Biochemist: Which surface of the ribonuclease VapC does this nanobody cover?

The target is: MIAVDTNILVRCLTLDDPAHVPAAKALLAHGDGVFVAKTVLLELEWVLRAAYKLSQPTIQSALEKLLGLPNLSVENPNHVAQALDGYSRGLDFADALHLAASPADEGLFSFDARFVSVAAAAGHLVRLAGSVPAAPGA

The starting nanobody is: EVQLVESGGGLVQAGGSLGLSCSASGLTVEDYAMGWYRQAPGKQREFVARIYGFDVTKYADTVKGRFTISRDNAKNTVYLQMNSLKPEDTAVYYCSSLVILRDAYWGQGTLVTVSS

Modelled complex:
Amino acid sequence: MIAVDTNILVRCLTLDDPAHVPAAKALLAHGDGVFVAKTVLLELEWVLRAAYKLSQPTIQSALEKLLGLPNLSVENPNHVAQALDGYSRGLDFADALHLAASPADEGLFSFDARFVSVAAAAGHLVRLAGSVPAAPGA
Amino acid sequence: EVQLVESGGGLVQAGGSLGLSCSASGLTVEDYAMGWYRQAPGKQREFVARIYGFDVTKYADTVKGRFTISRDNAKNTVYLQMNSLKPEDTAVYYCSSLVILRDAYWGQGTLVTVSS
Repeated sequence: MIAVDTNILVRCLTLDDPAHVPAAKALLAHGDGVFVAKTVLLELEWVLRAAYKLSQPTIQSALEKLLGLPNLSVENPNHVAQALDGYSRGLDFADALHLAASPADEGLFSFDARFVSVAAAAGHLVRLAGSVPAAPGA
Repeated sequence: EVQLVESGGGLVQAGGSLGLSCSASGLTVEDYAMGWYRQAPGKQREFVARIYGFDVTKYADTVKGRFTISRDNAKNTVYLQMNSLKPEDTAVYYCSSLVILRDAYWGQGTLVTVSS
């Protein structure tokens, strides 16, 4: 099993560097399997949104098609599946992935009230950090 | 040498359909982000559609739901299926390939005229 970085995936998806596309495609087709880390998926979404100006539905489709490849394995596939669901419901992909990777018992804290609201509507506990009381006796 | 040759343009009534083709030589359409642009008389050339790897597609808002970009890698050809055509779709349609930051190769264009 080999692993690939974000740039290999970007070449295969965007096809904007034809000199490197054949080599990147050959790696992604590796017969013994290809591993993709969660951090690589996180960076890929950011590159597609920030550098290539792709919309959320286009990026979601791209991530789903990539993850549908039969020879591809992703780190913590349950976290990635939850993150993609949250992304489809209006979470930033980074927020959705952080949430999916977090312990559920006390919740994830954030200063971002929109994140709190959207996550709650999707059935996940995210707590607004501004509610932390001042230290006792301070 | 790279050549992109568009075909399939013509006259069609509003509400009708038309399929455009772009035959490529000197490049492999599977390895390029391929696109369609159009230019109406007196207007700037505008983006219509693009196809990326894994058949991921992008459309201009003015054509979403009516136009479909696709490719046939065996024929080295890109297609634009245009449905529910409107008079404002009248333009010269150009096939292009994407290279970093700008399109690198262009066809000569095919005229589409939509009559009311």

Structural biologist: It covers a patch of helices and loops, roughly target C12 to K25 and A51 to L69, where leucines lie among charged residues. Numbering is sequential along each chain rather than by an antibody scheme. All structures and binding outcomes here are computed, not measured. Each variant is compared with the reference, the best design so far.

Biochemist: What does G53→M do in the binder's CDR2?

Structural biologist: Computed binding goes down sharply. G53 makes a backbone-to-backbone hydrogen bond with target L13, whereas the methionine variant has no reliable placement. Such a close approach may leave little room for a side chain.

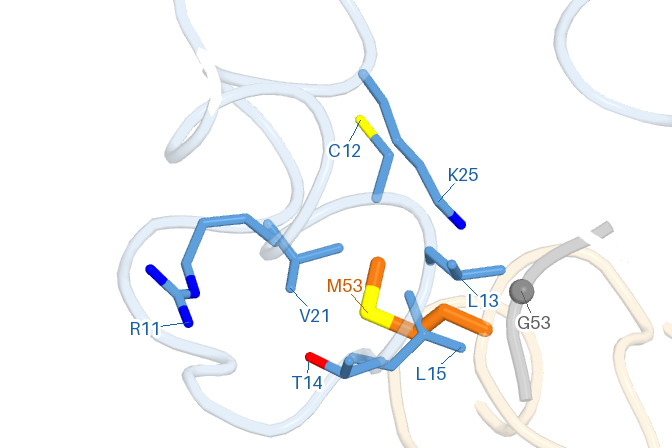
G53→M overlaid on the reference pose near target L13, T14 and K25, with the old residue gray, the new one orange and target residues blue. The close-ups each come from a single predicted structure, whose polar contacts are dashed; the description keeps to bonds found in a majority of the models.

Biochemist: And G53→Q?

Structural biologist: It is predicted to destabilize the complex greatly. The bond to target L13 again gives way to an uncertain pose. Polar and nonpolar replacements fare alike, suggesting that glycine's size or backbone freedom matters.

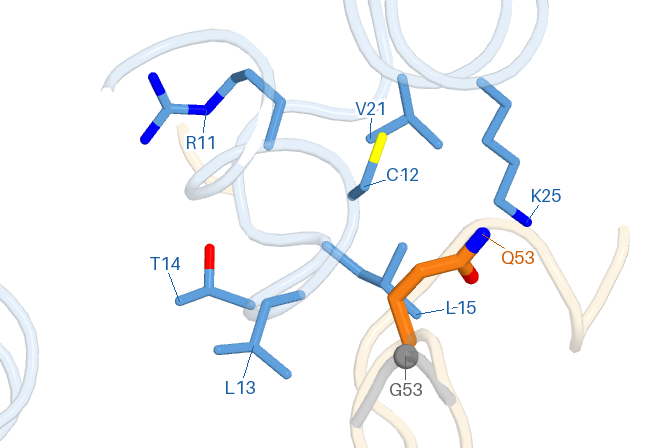
G53→Q overlaid on the reference pose near target L13, T14 and K25.

Biochemist: What about A33→M in CDR1 with D55→R in CDR2?

Structural biologist: Computed binding falls steeply. A33 grazes target T14 and L15, and D55's backbone hydrogen-bonds to target K65, but the variant cannot be placed with confidence. Methionine might crowd the interface, or arginine might repel the lysine.

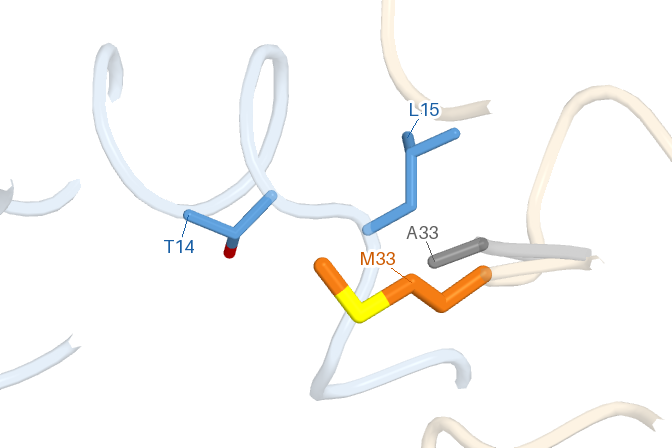
A33→M overlaid on the reference pose beside target T14 and L15.

Biochemist: How does T57→I fare in CDR2?

Structural biologist: This replacement is predicted to destabilize the complex. Both side chains only skim target T58, so the contacts don't explain why.

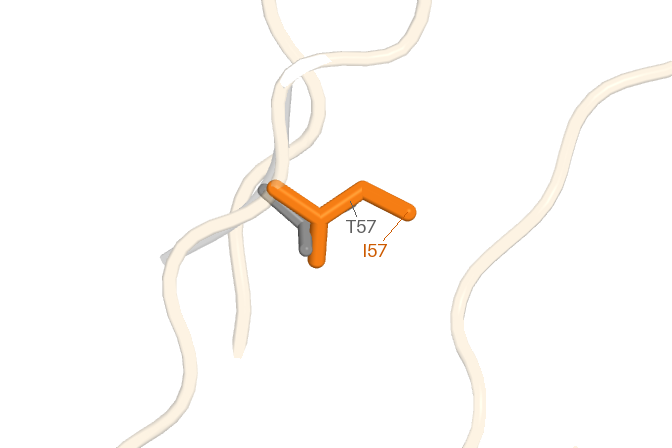
T57→I, with no target residue near enough to draw.

Biochemist: What happens with A33→F?

Structural biologist: Computed binding goes far down. Alanine's light contact with target T14 and L15 gives way to no dependable pose, so the space probably cannot hold an aromatic ring.

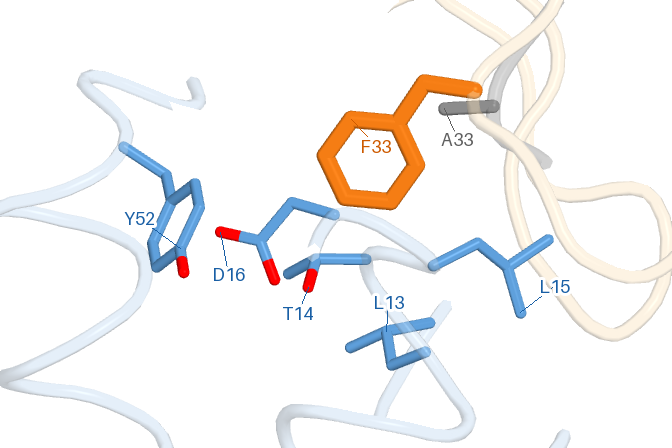
A33→F overlaid on the reference pose near target T14, L15 and D16.

Biochemist: And F54→L in CDR2 with I100→L in CDR3?

Structural biologist: Together they are predicted to stabilize the complex, and this variant becomes the reference. Binder L54 keeps phenylalanine's contacts with target L13, K65, L66 and L69, giving up C12 and L28, so leucine seems sufficient for this largely hydrophobic patch. Binder L100 retains the backbone hydrogen bond with target D16, while its packing shifts from D16 to D17. Binder E30 also gains a salt bridge to target K25. Neither replacement can be credited alone.

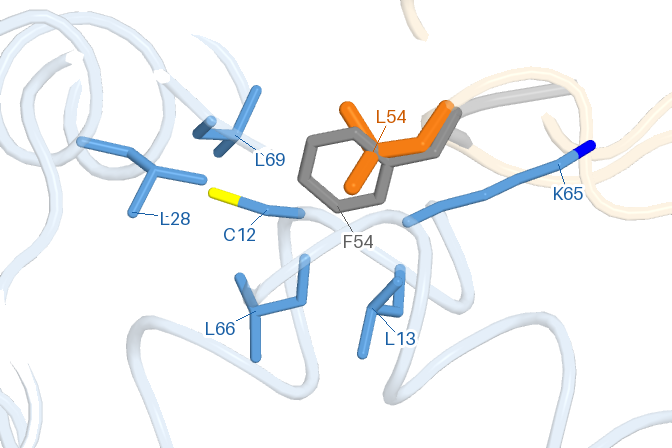
F54→L among target C12, L13, L28, K65, L66 and L69.

Biochemist: What do Y52→W and G53→L do in CDR2?

Structural biologist: They send computed binding sharply down. Binder Y52 rests against target T14 and L54, next to the glycine's bond with target L13, and the variant finds no convincing pose. Losing glycine could alone account for that.

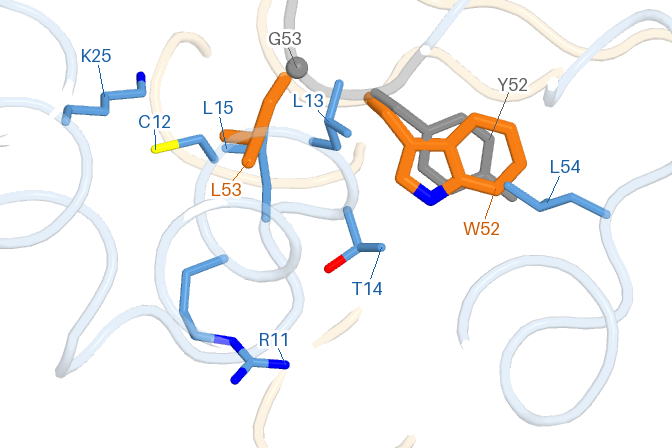
Y52→W and G53→L overlaid on the reference pose near target L13, T14 and L54.

Biochemist: And Y52→W with G53→N?

Structural biologist: Strong destabilization is predicted here too, with no trustworthy pose to replace those same contacts. Asparagine can often adopt glycine-like backbone angles, but it still adds bulk. Tryptophan's own effect remains unknown.

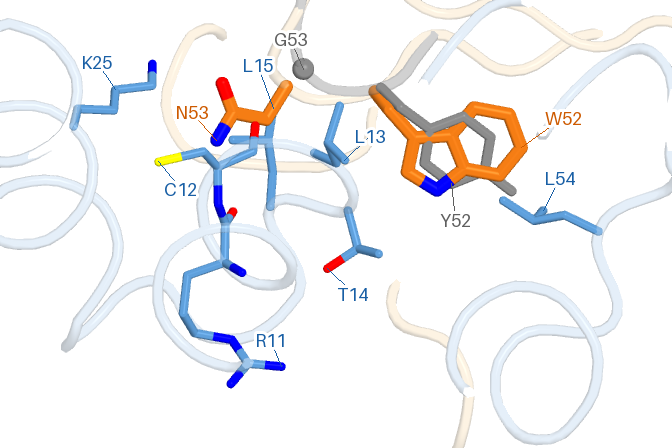
Y52→W and G53→N overlaid on the reference pose near target L13, T14 and L54.

Biochemist: How about L100→Y and L101→K in CDR3?

Structural biologist: Computed binding goes up, and both join the reference. Y100 keeps leucine's backbone bond with target D16 and its packing against D17, adding a hydrogen bond to D17. K101 lies against the target's Y52, as leucine does, and adds a hydrogen bond to the backbone of target A51. Side chains with a packing surface and a polar tip may suit this region, though their contributions aren't separated.

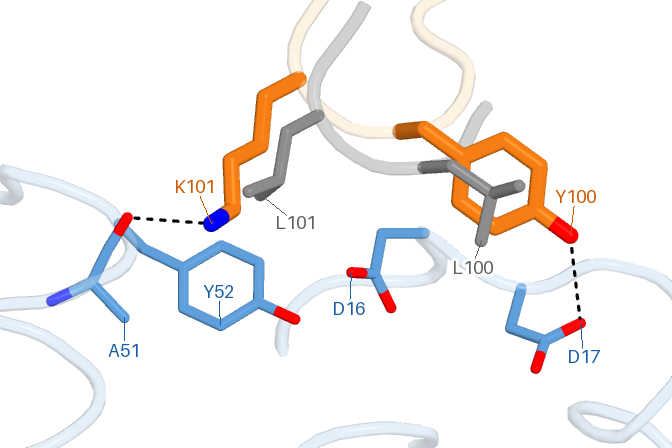
L100→Y and L101→K with target D16, D17, A51 and Y52.

Biochemist: What follows from E30→D in CDR1 with Y52→I?

Structural biologist: The pair is predicted to destabilize the complex. D30 preserves the backbone hydrogen bond and salt bridge to target K25. Isoleucine, however, only brushes target L13, T14, L15 and L54, so losing the tyrosine's packing is the likelier cause.

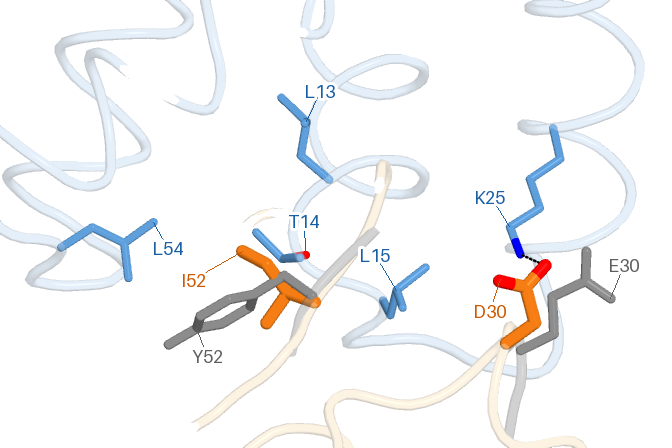
Y52→I and E30→D with target T14, K25 and L54.

Biochemist: And Y52→H with Y100→Q?

Structural biologist: There is a large drop in computed binding. H52 loses contact with target L54 and hardly reaches T14. Q100 merely grazes target D16 and D17, without the tyrosine's hydrogen bonds. Loosening two sites together may explain the size of the drop.

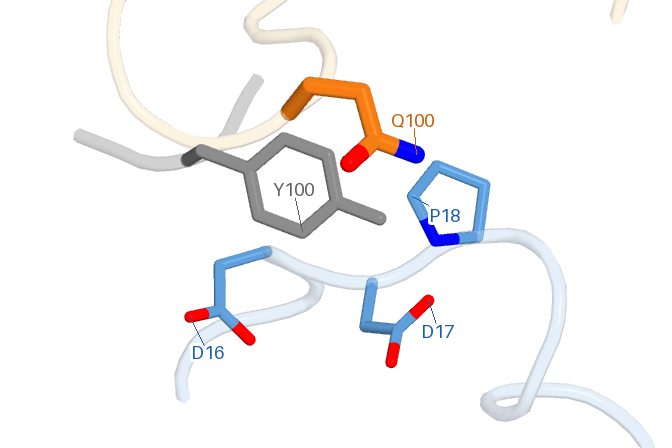
Y100→Q beside target D16, D17 and P18.

Biochemist: What does D55→N do?

Structural biologist: Computed binding is essentially unchanged, and the reference keeps D55. Both residues hydrogen-bond to target K65 through their backbone, which suggests the negative charge is dispensable.

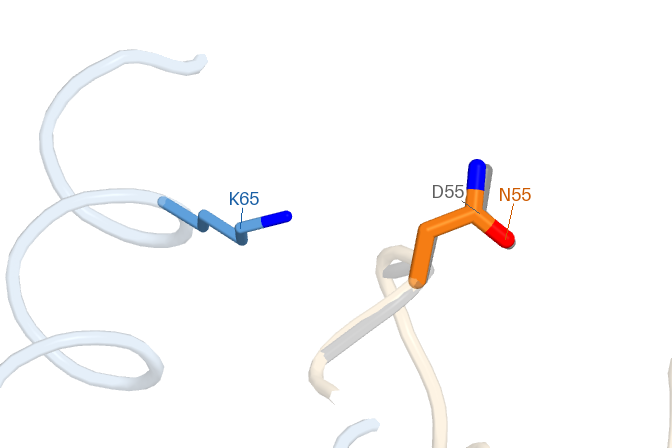
D55→N beside target K65.

Biochemist: How do G53→Y and Y100→A fare?

Structural biologist: They are predicted to destabilize the complex severely. The original residues make backbone bonds with target L13 and D16, respectively, while the variant's placement is uncertain. This fits the other glycine replacements, although alanine may contribute.

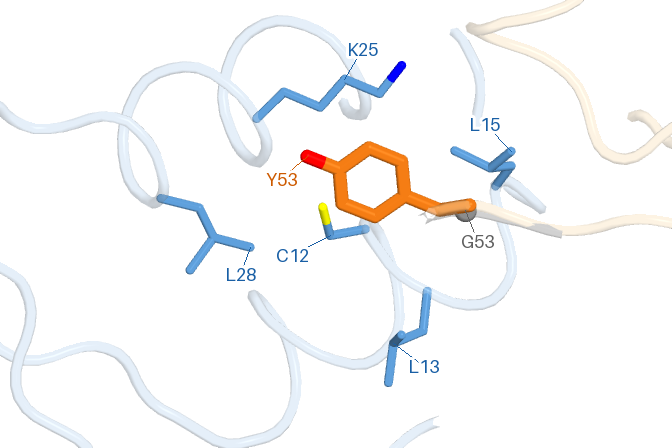
G53→Y near target C12, L13, L15, K25 and L28.

Biochemist: What about K58→E in CDR2?

Structural biologist: Computed binding rises, making this the reference. Lysine skims target T58, and glutamate only lightly meets target L54, S55 and T58. The reversed charge might suit nearby target K53, but no salt bridge appears there. In CDR3, K101 gains a backbone hydrogen bond to target D16, while the hydrogen bonds to target A51 and D17 no longer appear. The contacts offer no simple explanation.

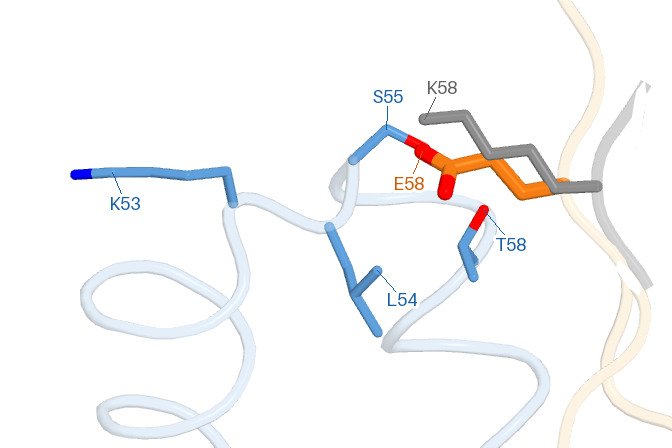
K58→E near target K53, L54, S55 and T58.

Biochemist: And Y100→G with K101→L?

Structural biologist: Predicted stability holds about level, so the reference stays. G100 loses the packing against target D17 but keeps the backbone bond with D16. L101 still leans on target Y52, without lysine's contacts to A51 and D16, and binder E30 loses its salt bridge. The retained backbone bond and packing may matter more than the rest.

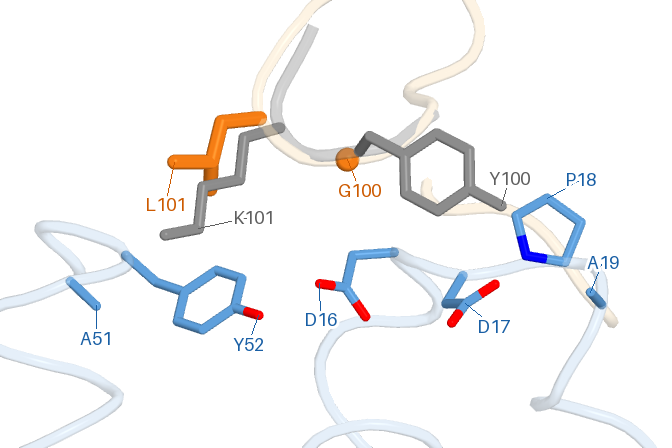
Y100→G and K101→L with target D16, D17, A51 and Y52.

Biochemist: What happens with Y52→K plus L98→K in CDR3?

Structural biologist: Computed binding goes down heavily. Binder Y52 sits against target T14 and L54, and binder L98 against target D16, but with two lysines no credible pose emerges. Partly burying charges could be costly, even beside an aspartate, though neither replacement is isolated.

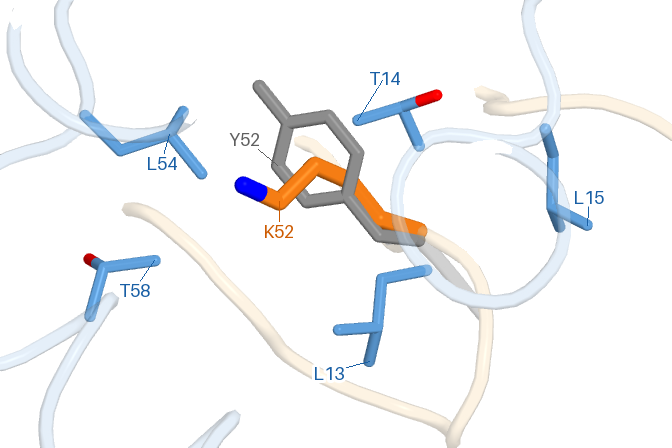
Y52→K overlaid on the reference pose near target T14, L54 and T58.

Biochemist: And Y32→L in CDR1 with D55→L?

Structural biologist: This variant is predicted to destabilize the complex. L32 still contacts target P18, and L55 keeps the backbone bond to target K65. Elsewhere, binder E30 loses its salt bridge to target K25, and binder K101 its backbone bond to target D16, perhaps reflecting a small shift across the interface.

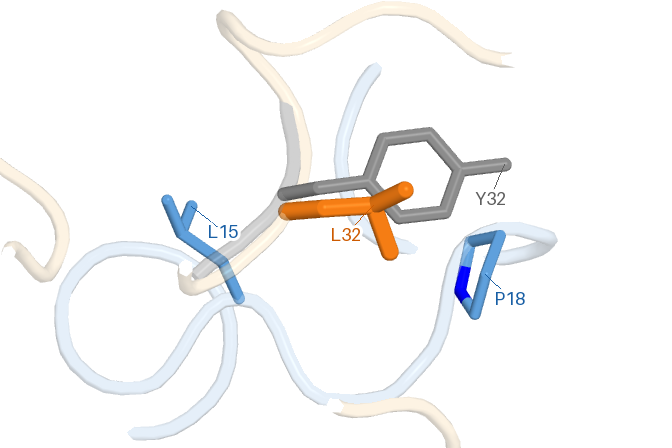
Y32→L beside target L15 and P18.

Biochemist: Which design is best overall?

Structural biologist: The one carrying F54→L, K58→E, I100→Y (by way of leucine) and L101→K. Its computed binding is far above the starting design's, and its interface is predicted with confidence.

Its sequence is: EVQLVESGGGLVQAGGSLGLSCSASGLTVEDYAMGWYRQAPGKQREFVARIYGLDVTEYADTVKGRFTISRDNAKNTVYLQMNSLKPEDTAVYYCSSLVYKRDAYWGQGTLVTVSS

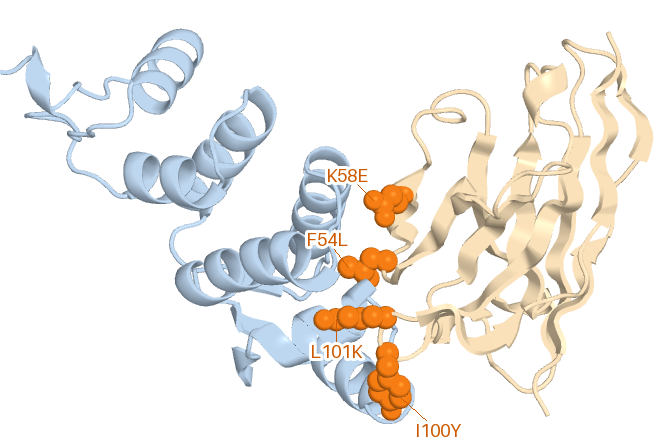
The final complex, with the target pale blue, the binder pale orange and side chains that differ from the start as orange spheres.

Biochemist: So what does this target want from a binder?

Structural biologist: The predictions favor close backbone pairing, from binder G53 to target L13 and from binder position 100 to target D16. In CDR2, they favor tyrosine at 52 against target T14 and L54, a hydrophobic residue such as leucine at 54 against target L13, L66 and L69, and glutamate over lysine at 58. Position 55 accepts aspartate or asparagine.

In CDR3, the best design has Y100 and K101, although glycine and leucine together do about as well. Its CDR1 keeps acidic E30 and D31 facing target K25, and Y32 against target P18.

The predictions argue most clearly against replacing binder G53 or adding bulk at A33, and they also disfavor T57→I. Every variant replacing binder Y52 loses computed binding too, though always alongside another replacement.